The target is the Major tropism determinant N-terminal domain-containing protein, possibly just one domain of it.

Target sequence: MATGTMKWFRQGLMDLGNKIHDLDGDDWRMGIVTTATVPAIDTPAPHWAGTGTTNFFSNQVGTGGTSYTGPVVLTTETWQLMTGGAEMLAAKVSLAQDGSGFTTGAYGIIYNNTDANKRAIGWVEIDSGGAASLVAGPVEIRWNGVDGTGRMFSLVQS

Starting minibinder sequence: SNEYEKMKKEIIKIINGMAADVAKMLQGAEKEQRENGPTEETNMMVSILSEALKLLKRLKKIVRDA

Predicted structure:
Amino acid sequence: MATGTMKWFRQGLMDLGNKIHDLDGDDWRMGIVTTATVPAIDTPAPHWAGTGTTNFFSNQVGTGGTSYTGPVVLTTETWQLMTGGAEMLAAKVSLAQDGSGFTTGAYGIIYNNTDANKRAIGWVEIDSGGAASLVAGPVEIRWNGVDGTGRMFSLVQS
Amino acid sequence: SNEYEKMKKEIIKIINGMAADVAKMLQGAEKEQRENGPTEETNMMVSILSEALKLLKRLKKIVRDA
């Protein structure tokens, strides 16, 4: 089980300002990767698949079985005002235990599937040791610790 | 809360449920393509399900802003 908020790639902030991302309307996905490609604030040109410098798809965890079969469609996304800024909400990601599932999960990569290059805006840490395992039990990502729909991130006045 | 706001929340809950179902079907079609290669049928399924998801997101926005 992972709790927290999305961490931003700095390129993701640039892409937001350049109107690449419609936070409220685009198809947002989370792909799960191993420690082979560690996301960082300055990861150059991060993307899931397609054309760019840092391709996360190449290090996706195993997609066998029925629980994690590829990137998860994020649901209940809501881009709305909050006190002091704006926030992006989403439903938790919940992957059932699966004896054929991945055992090496480390990071969730949040990317724009509507974008032709599948540009990523950020990531969430699931297990930095790369040991998140559907074999061992269910894997959940709870945004801001919320069991349900929680805050992935906010943009607040500095 | 008033009855209007309760109705909006219930409609949004229904839309979210439909979107989750569409997302599951889309993931299934994409899995089929990965395992067995794309076919005319699975390409059409992915296209239709992707558009349905897009329309459900637009509908949710309309209801939220009503």
């Amino acid at each position: 089980m992972a709790t927290g908020t999305m961490k931003w790639f700095r390129q993701g902030l640039m892409d937001l300002g350049n109107k690449i991302h419609d936070l409220d309307g685009d198809d947002w996905r989370m792909g799960i990767v191993t420690t082979a490609t560690v996301p960082a604030i300055d990861t150059p040109a991060p993307h899931w698949a397609g054309t760019g410098t840092t391709n996360f798809f190449s290090n996706q965890v195993g997609t066998g079985g029925t629980s994690y079969t590829g990137p998860v469609v994020l649901t209940t996304e809501t881009w709305q005002l909050m006190t002091g800024g704006a926030e992006m909400l989403a439903a938790k990601v919940s992957l059932a235990q699966d004896g054929s599932g991945f055992t090496t999960g480390a990071y969730g990569i949040i990317y724009n599937n509507t974008d032709a290059n599948k540009r990523a805006i950020g990531w969430v840490e699931i297990d930095s040791g790369g040991a998140a395992s559907l074999v061992a039990g269910p894997v959940e990502i709870r945004w801001n610790g919320v069991d349900g729909t929680g805050r992935m991130f906010s943009l607040v006045q500095s | 809360s008033n009855e209007y706001e309760k109705m909006k929340k219930e409609i949004i809950k229904i839309i979210n449920g439909m979107a989750a179902d569409v997302a599951k079907m889309l993931q299934g079609a994409e899995k089929e393509q990965r395992e067995n290669g794309p076919t005319e049928e699975t390409n059409m399924m992915v296209s239709i399900l992707s558009e349905a998801l897009k329309l459900l997101k637009r509908l949710k926005k309309i209801v939220r802003d009503a």

Every structure and every effect on binding described here was predicted by computer, and none was measured.

## Mutant 1: positions 20, 23, 26 and 64

On this prediction, changing the binder's Ala20 to Pro, Ala23 to Ile, Leu26 to Phe and Arg64 to Gln would make binding weaker than in the starting design. Neither sequence could be placed reliably on the target, so there were no contacts to compare. Proline tends to disrupt a helix and may have done so in helix 1, but its effect could not be separated from the others. The starting sequence remained the working design.

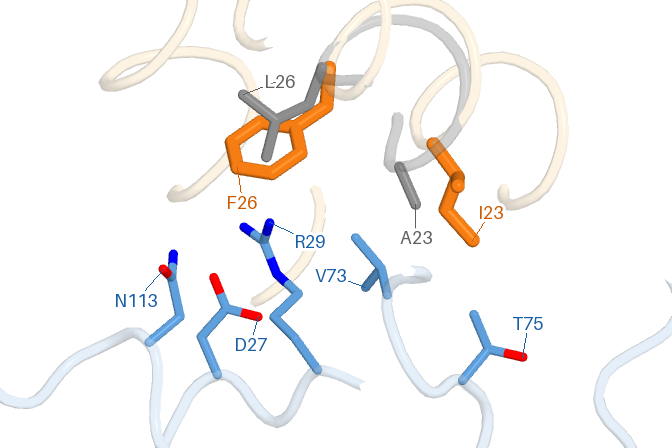
Ala23 to Ile and Leu26 to Phe near the target's Arg29, Val73 and Thr75, with old side chains in gray, new ones in orange and target residues in blue. These views use one predicted model apiece and draw its polar contacts as dashes; the discussion ignores those that don't recur across predictions.

## Mutant 2: positions 30 and 64

The predicted effect of Glu30 to Leu and Arg64 to Ile, judged against the working design, was a reduction in binding. Each helix lost a charged side chain and gained a hydrophobic one. The binder's placement stayed uncertain, so contacts offered no explanation, and both changes were dropped.

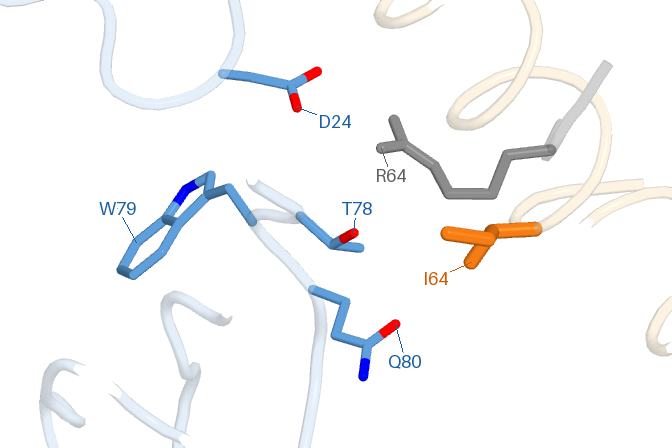
Arg64 to Ile, with the target's Asp24, Thr78, Trp79 and Gln80.

## Mutant 3: position 30

Glu30 to Lys seemed, in the prediction, to hurt binding. This lone change reversed a charge on helix 1, hinting that an acid suited the position better than a base. No dependable arrangement on the target emerged to show why, and Glu30 stayed.

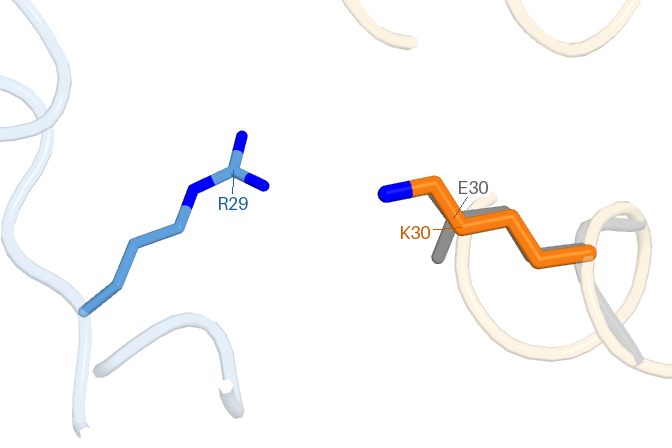
Glu30 to Lys beside the target's Arg29, with the old binder laid onto the new pose.

## Mutant 4: positions 26, 31, 34 and 61

The expected effect on affinity of Leu26 to Asp, Lys31 to Tyr, Arg34 to Leu and Lys61 to Tyr was detrimental. The mutant replaced basic side chains with bulky uncharged ones and put an acid in place of a leucine. With the complex still poorly defined, the loss could not be traced to any one change, and none was kept.

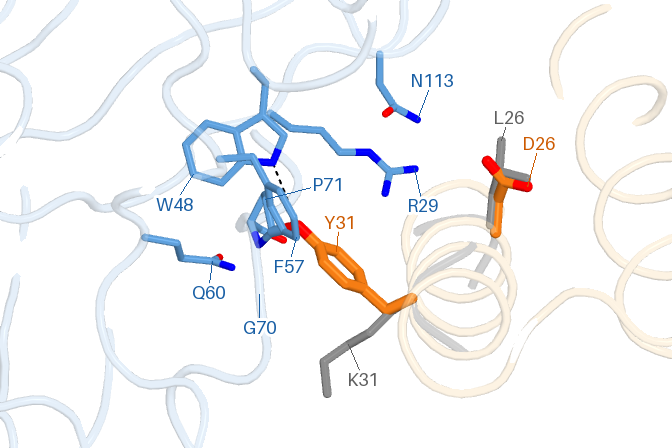
Lys31 to Tyr and Leu26 to Asp, with target residues including Arg29, Trp48, Phe57 and Pro71, and the old binder laid onto the new pose.

## Mutant 5: positions 27, 30, 34 and 53

When Gln27 to Leu, Glu30 to Phe, Arg34 to Tyr and Leu53 to Met were introduced into the working design, predicted binding declined. Positions 27, 30 and 34 lay along one face of helix 1, which became much more hydrophobic. That did not give the binder a definite place on the target, and the mutant was set aside.

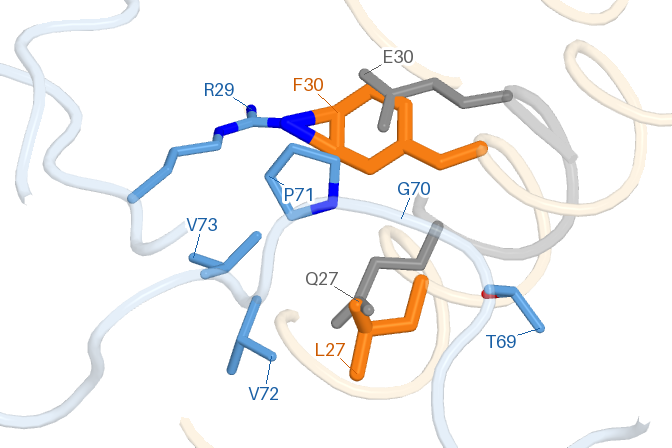
Gln27 to Leu and Glu30 to Phe, with the target's Arg29 and Thr69 through Val73.

## Mutant 6: position 23

Modelling Ala23 to Phe against the target placed it below the working design. A large ring may have been harder to accommodate than a methyl group on this part of helix 1, although no trustworthy contacts were available to support that idea. Ala23 was retained.

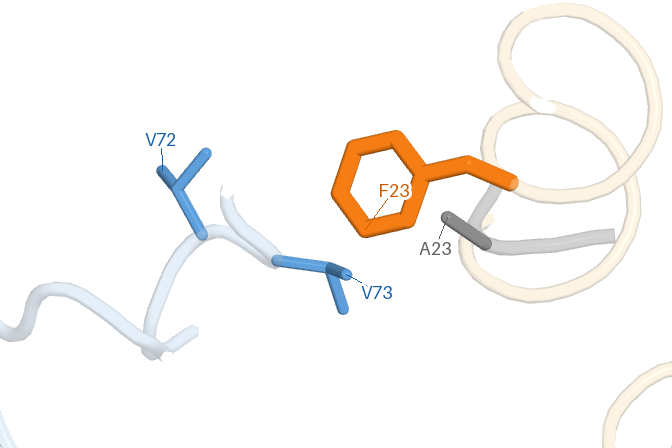
Ala23 to Phe, with the target's Val72 and Val73.

## Mutant 7: positions 31 and 34

On this prediction, Lys31 to His and Arg34 to Ser would leave binding about the same. Long basic side chains on helix 1 gave way to shorter polar ones. Since neither version docked convincingly, the tie said little about these positions, and the working design was unchanged.

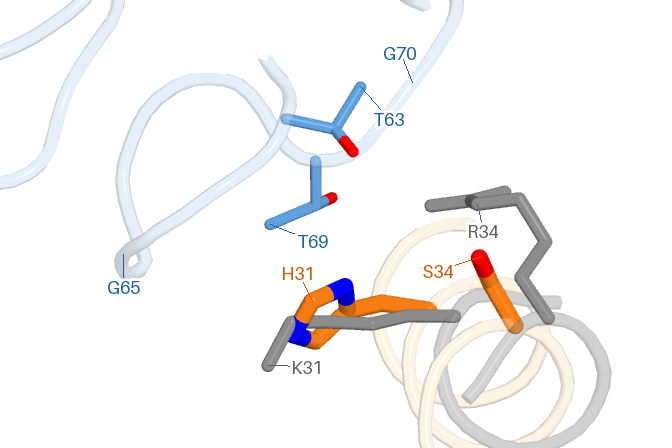
Lys31 to His and Arg34 to Ser, with the target's Thr63, Gly65, Thr69 and Gly70.

## Mutant 8: positions 27 and 60

The effect of Gln27 to Met and Lys60 to Trp on computed binding was a large improvement. For the first time, the binder took up a well-defined position. Met27, on helix 1, rested against the target's loop residues Val72 and Val73, while Trp60, on helix 2, lay against the target's Thr76 and Thr149.

Methionine is flexible and nonpolar, a natural partner for valines, and tryptophan offers a broad ring that can cover threonine methyl groups. Each helix thus plausibly gained a hydrophobic anchor, though the credit could not be divided between them. This mutant became the working design.

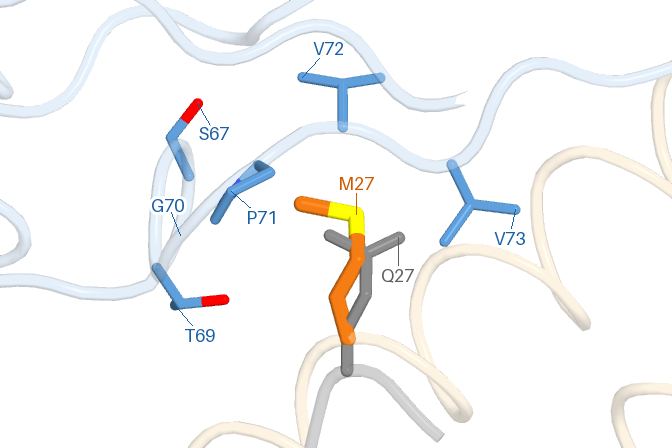
Gln27 to Met, with the target's Ser67 and Thr69 through Val73.

## Mutant 9: position 52

Ala52 to Lys appeared to hurt predicted binding severely. Ala52, on helix 2, had made no consistent contact with the target, yet with lysine there the binder lost its defined placement. The contacts did not explain this. One possibility was that a long charged side chain disturbed the packing between the binder's own helices. Ala52 stayed.

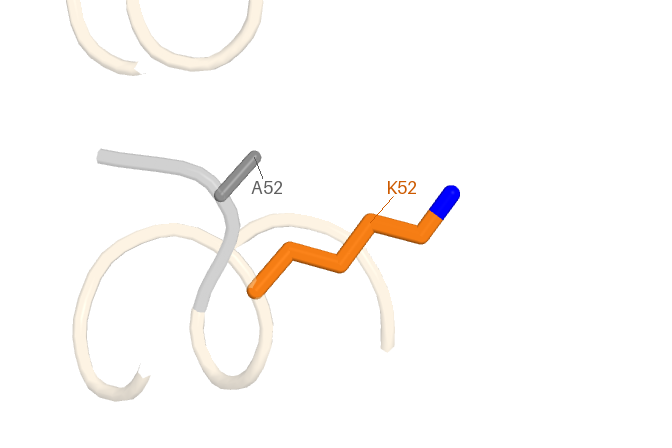
Ala52 to Lys, with no target residue close enough to be drawn.

## Mutant 10: positions 24, 26, 27 and 30

The expected effect on affinity of Lys24 to Met, Leu26 to Phe, Met27 to Gln and Glu30 to Tyr was strongly detrimental. All had been contact residues on helix 1. Lys24 had hydrogen-bonded to the backbone of the target's Thr66, Leu26 had touched Val73, Met27 had covered Val72 and Val73, and Glu30 had formed a salt bridge with the target's Arg29.

The mutant could no longer be placed reliably. Methionine could not replace lysine's hydrogen bond, glutamine was a more polar partner for the valines, and tyrosine had no negative charge to offer the arginine. Any of these might have contributed, and the whole set was discarded.

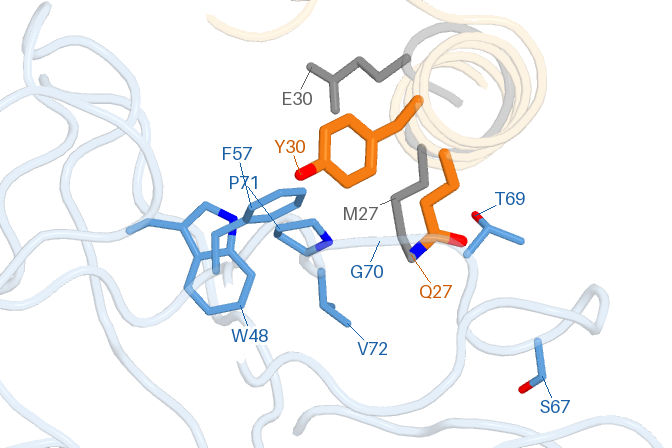
Met27 to Gln and Glu30 to Tyr, with target residues including Trp48, Phe57, Pro71 and Val72.

## Mutant 11: positions 31 and 61

When Lys31 to Leu and Lys61 to Val were introduced, modelled binding declined sharply. Lys31, on helix 1, had donated a hydrogen bond to the backbone of the target's Gly65 and leaned on Thr69. Lys61, on helix 2, had paired with the target's Asp24 and lain against Thr78.

Each lysine had therefore used both its hydrocarbon stem and its charged tip. The replacements offered only hydrocarbon, which may explain why the complex became uncertain again, though neither was tested alone. Both lysines were retained.

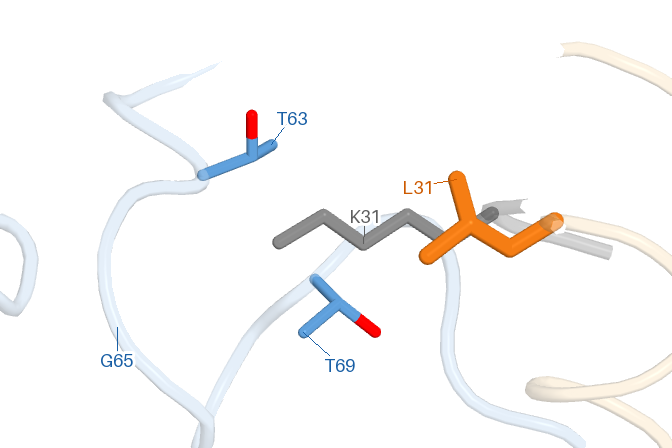
Lys31 to Leu, with the target's Thr63, Gly65 and Thr69.

## Mutant 12: position 26

The prediction for Leu26 to Pro placed it far below the working design. Leu26 had sat against the target's Val73, and with proline no dependable complex remained. Proline has less reach and lacks the backbone NH needed for helical hydrogen bonding, so it probably distorted the stretch of helix 1 carrying Met27 and Glu30. Leu26 stayed.

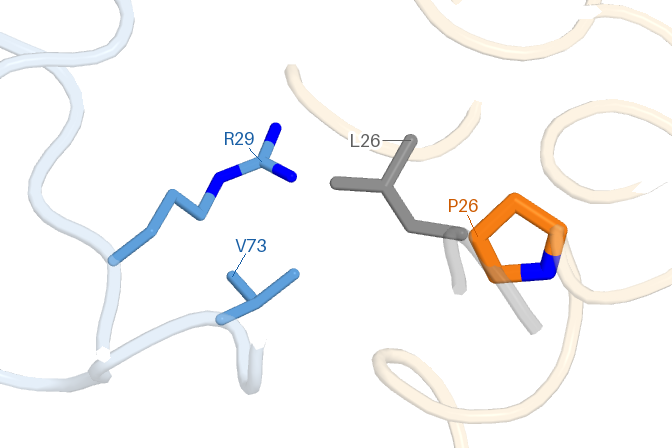
Leu26 to Pro near the target's Arg29 and Val73, with the mutant laid onto the earlier design's pose.

## Mutant 13: positions 22, 29, 50 and 51

On this prediction, changing the binder's Val22 to Thr, Ala29 to Val, Ser50 to Thr and Glu51 to Ala would make binding stronger. None of these positions, the first pair on helix 1 and the second on helix 2, touched the target consistently before or after. Elsewhere, the binder's Lys57 gained a packing contact with the target's Glu77. A small adjustment of the helices could have been responsible, but no single change could be credited. All were carried into the new working design.

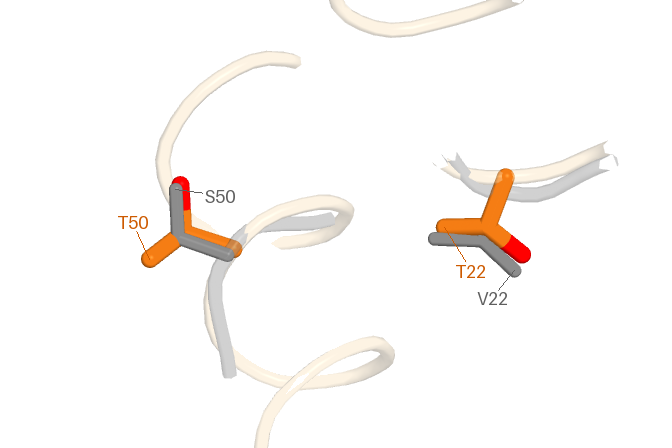
Val22 to Thr and Ser50 to Thr, with no target residue close enough to be drawn.

## Mutant 14: position 16

The predicted effect of Asn16 to Glu, judged against the working design, was an improvement in binding. Asn16, on helix 1, had only grazed the target's Thr76 and Thr149. Glu16 nestled against Gly148 and hydrogen-bonded to both the backbone and the side chain of Thr149. Glutamate is one carbon longer, and that reach probably brought its carboxylate to donors that asparagine had not engaged. The working design now included Glu16.

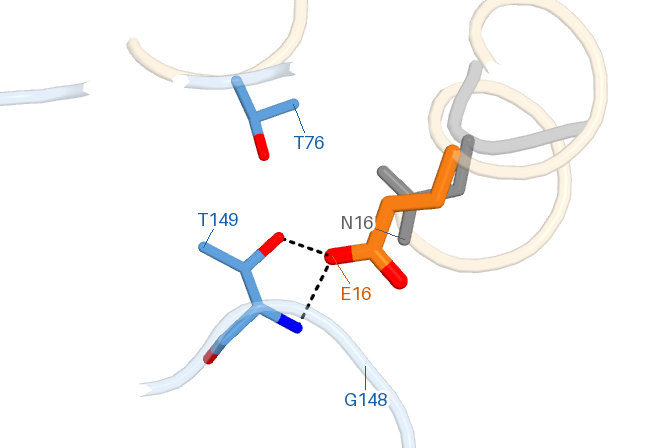
Asn16 to Glu, with the target's Thr76, Gly148 and Thr149.

## Mutant 15: position 34

Arg34 to Tyr seemed roughly neutral for computed binding. Arg34, near the end of helix 1, had hydrogen-bonded to the backbone of the target's Thr69, whereas Tyr34 lay against the target's Phe57. The aromatic contact apparently made up for the lost polar one without surpassing it, and Arg34 was kept.

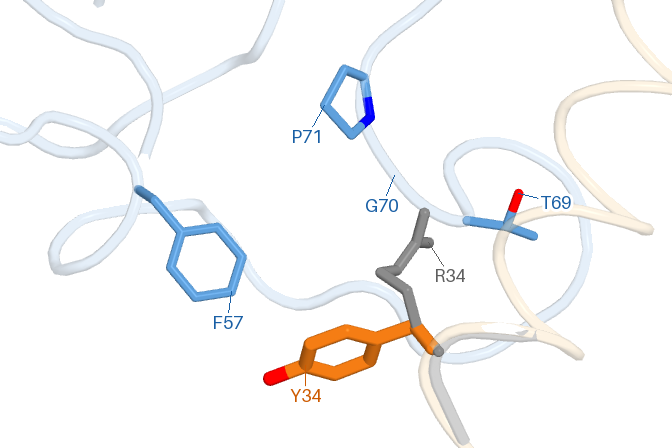
Arg34 to Tyr, with the target's Phe57, Thr69, Gly70 and Pro71.

## Mutant 16: position 26

For Leu26 to Phe, no clear effect on affinity was expected. Both side chains rested on the target's Val73, so the larger ring evidently fitted but found no new partner. This suggested that Phe26 was not the main problem in mutants 1 and 10, although their backgrounds differed. Leu26 was kept.

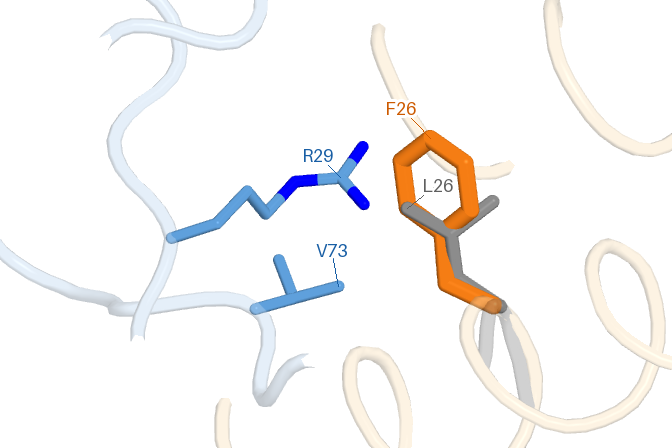
Leu26 to Phe, with the target's Arg29 and Val73.

## The final design and its interface

The best design was mutant 14, which combined Asn16 to Glu, Val22 to Thr, Gln27 to Met, Ala29 to Val, Ser50 to Thr, Glu51 to Ala and Lys60 to Trp. It was predicted to bind far better than the starting design, with a confidently modelled interface.

Final sequence: SNEYEKMKKEIIKIIEGMAADTAKMLMGVEKEQRENGPTEETNMMVSILTAALKLLKRLWKIVRDA

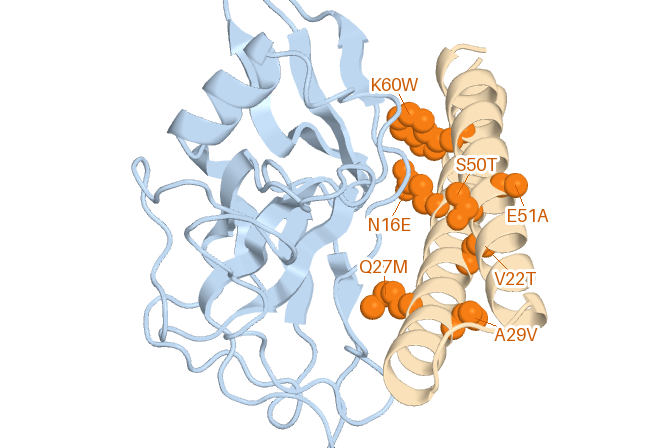
The whole final complex, with the target in pale blue, the binder in pale orange and side chains that differ from the start as orange spheres.

The predictions favored a nonpolar face on helix 1 against a target loop, with Ala19 on Thr75, Ala23 and Leu26 on Val73, and Met27 on Val72. Position 26 accepted leucine or phenylalanine. On helix 2, the favored design laid the broad ring of Trp60 over the target's Thr76 and Thr149.

Around these contacts, the predictions favored long polar side chains. On helix 1, Glu16 reached the target's Thr149, Glu30 paired with Arg29, and Lys31 and Arg34 bonded to the backbone of Thr63 and Thr69 respectively, though tyrosine served about as well at 34. On helix 2, Lys57 and Lys61 formed salt bridges with the target's Asp24, and Arg64 hydrogen-bonded to Gln80.

The predictions disfavored proline at 26, lysine at 52 and the joint replacement of Lys31 and Lys61 with hydrophobic residues. Phenylalanine at 23 and lysine at 30 also fared worse, although they were tried only before the binder had a defined placement. Overall, the models favored intact helices that brought hydrophobic side chains to the target's valines and threonines while keeping charged partners for its Asp24 and Arg29.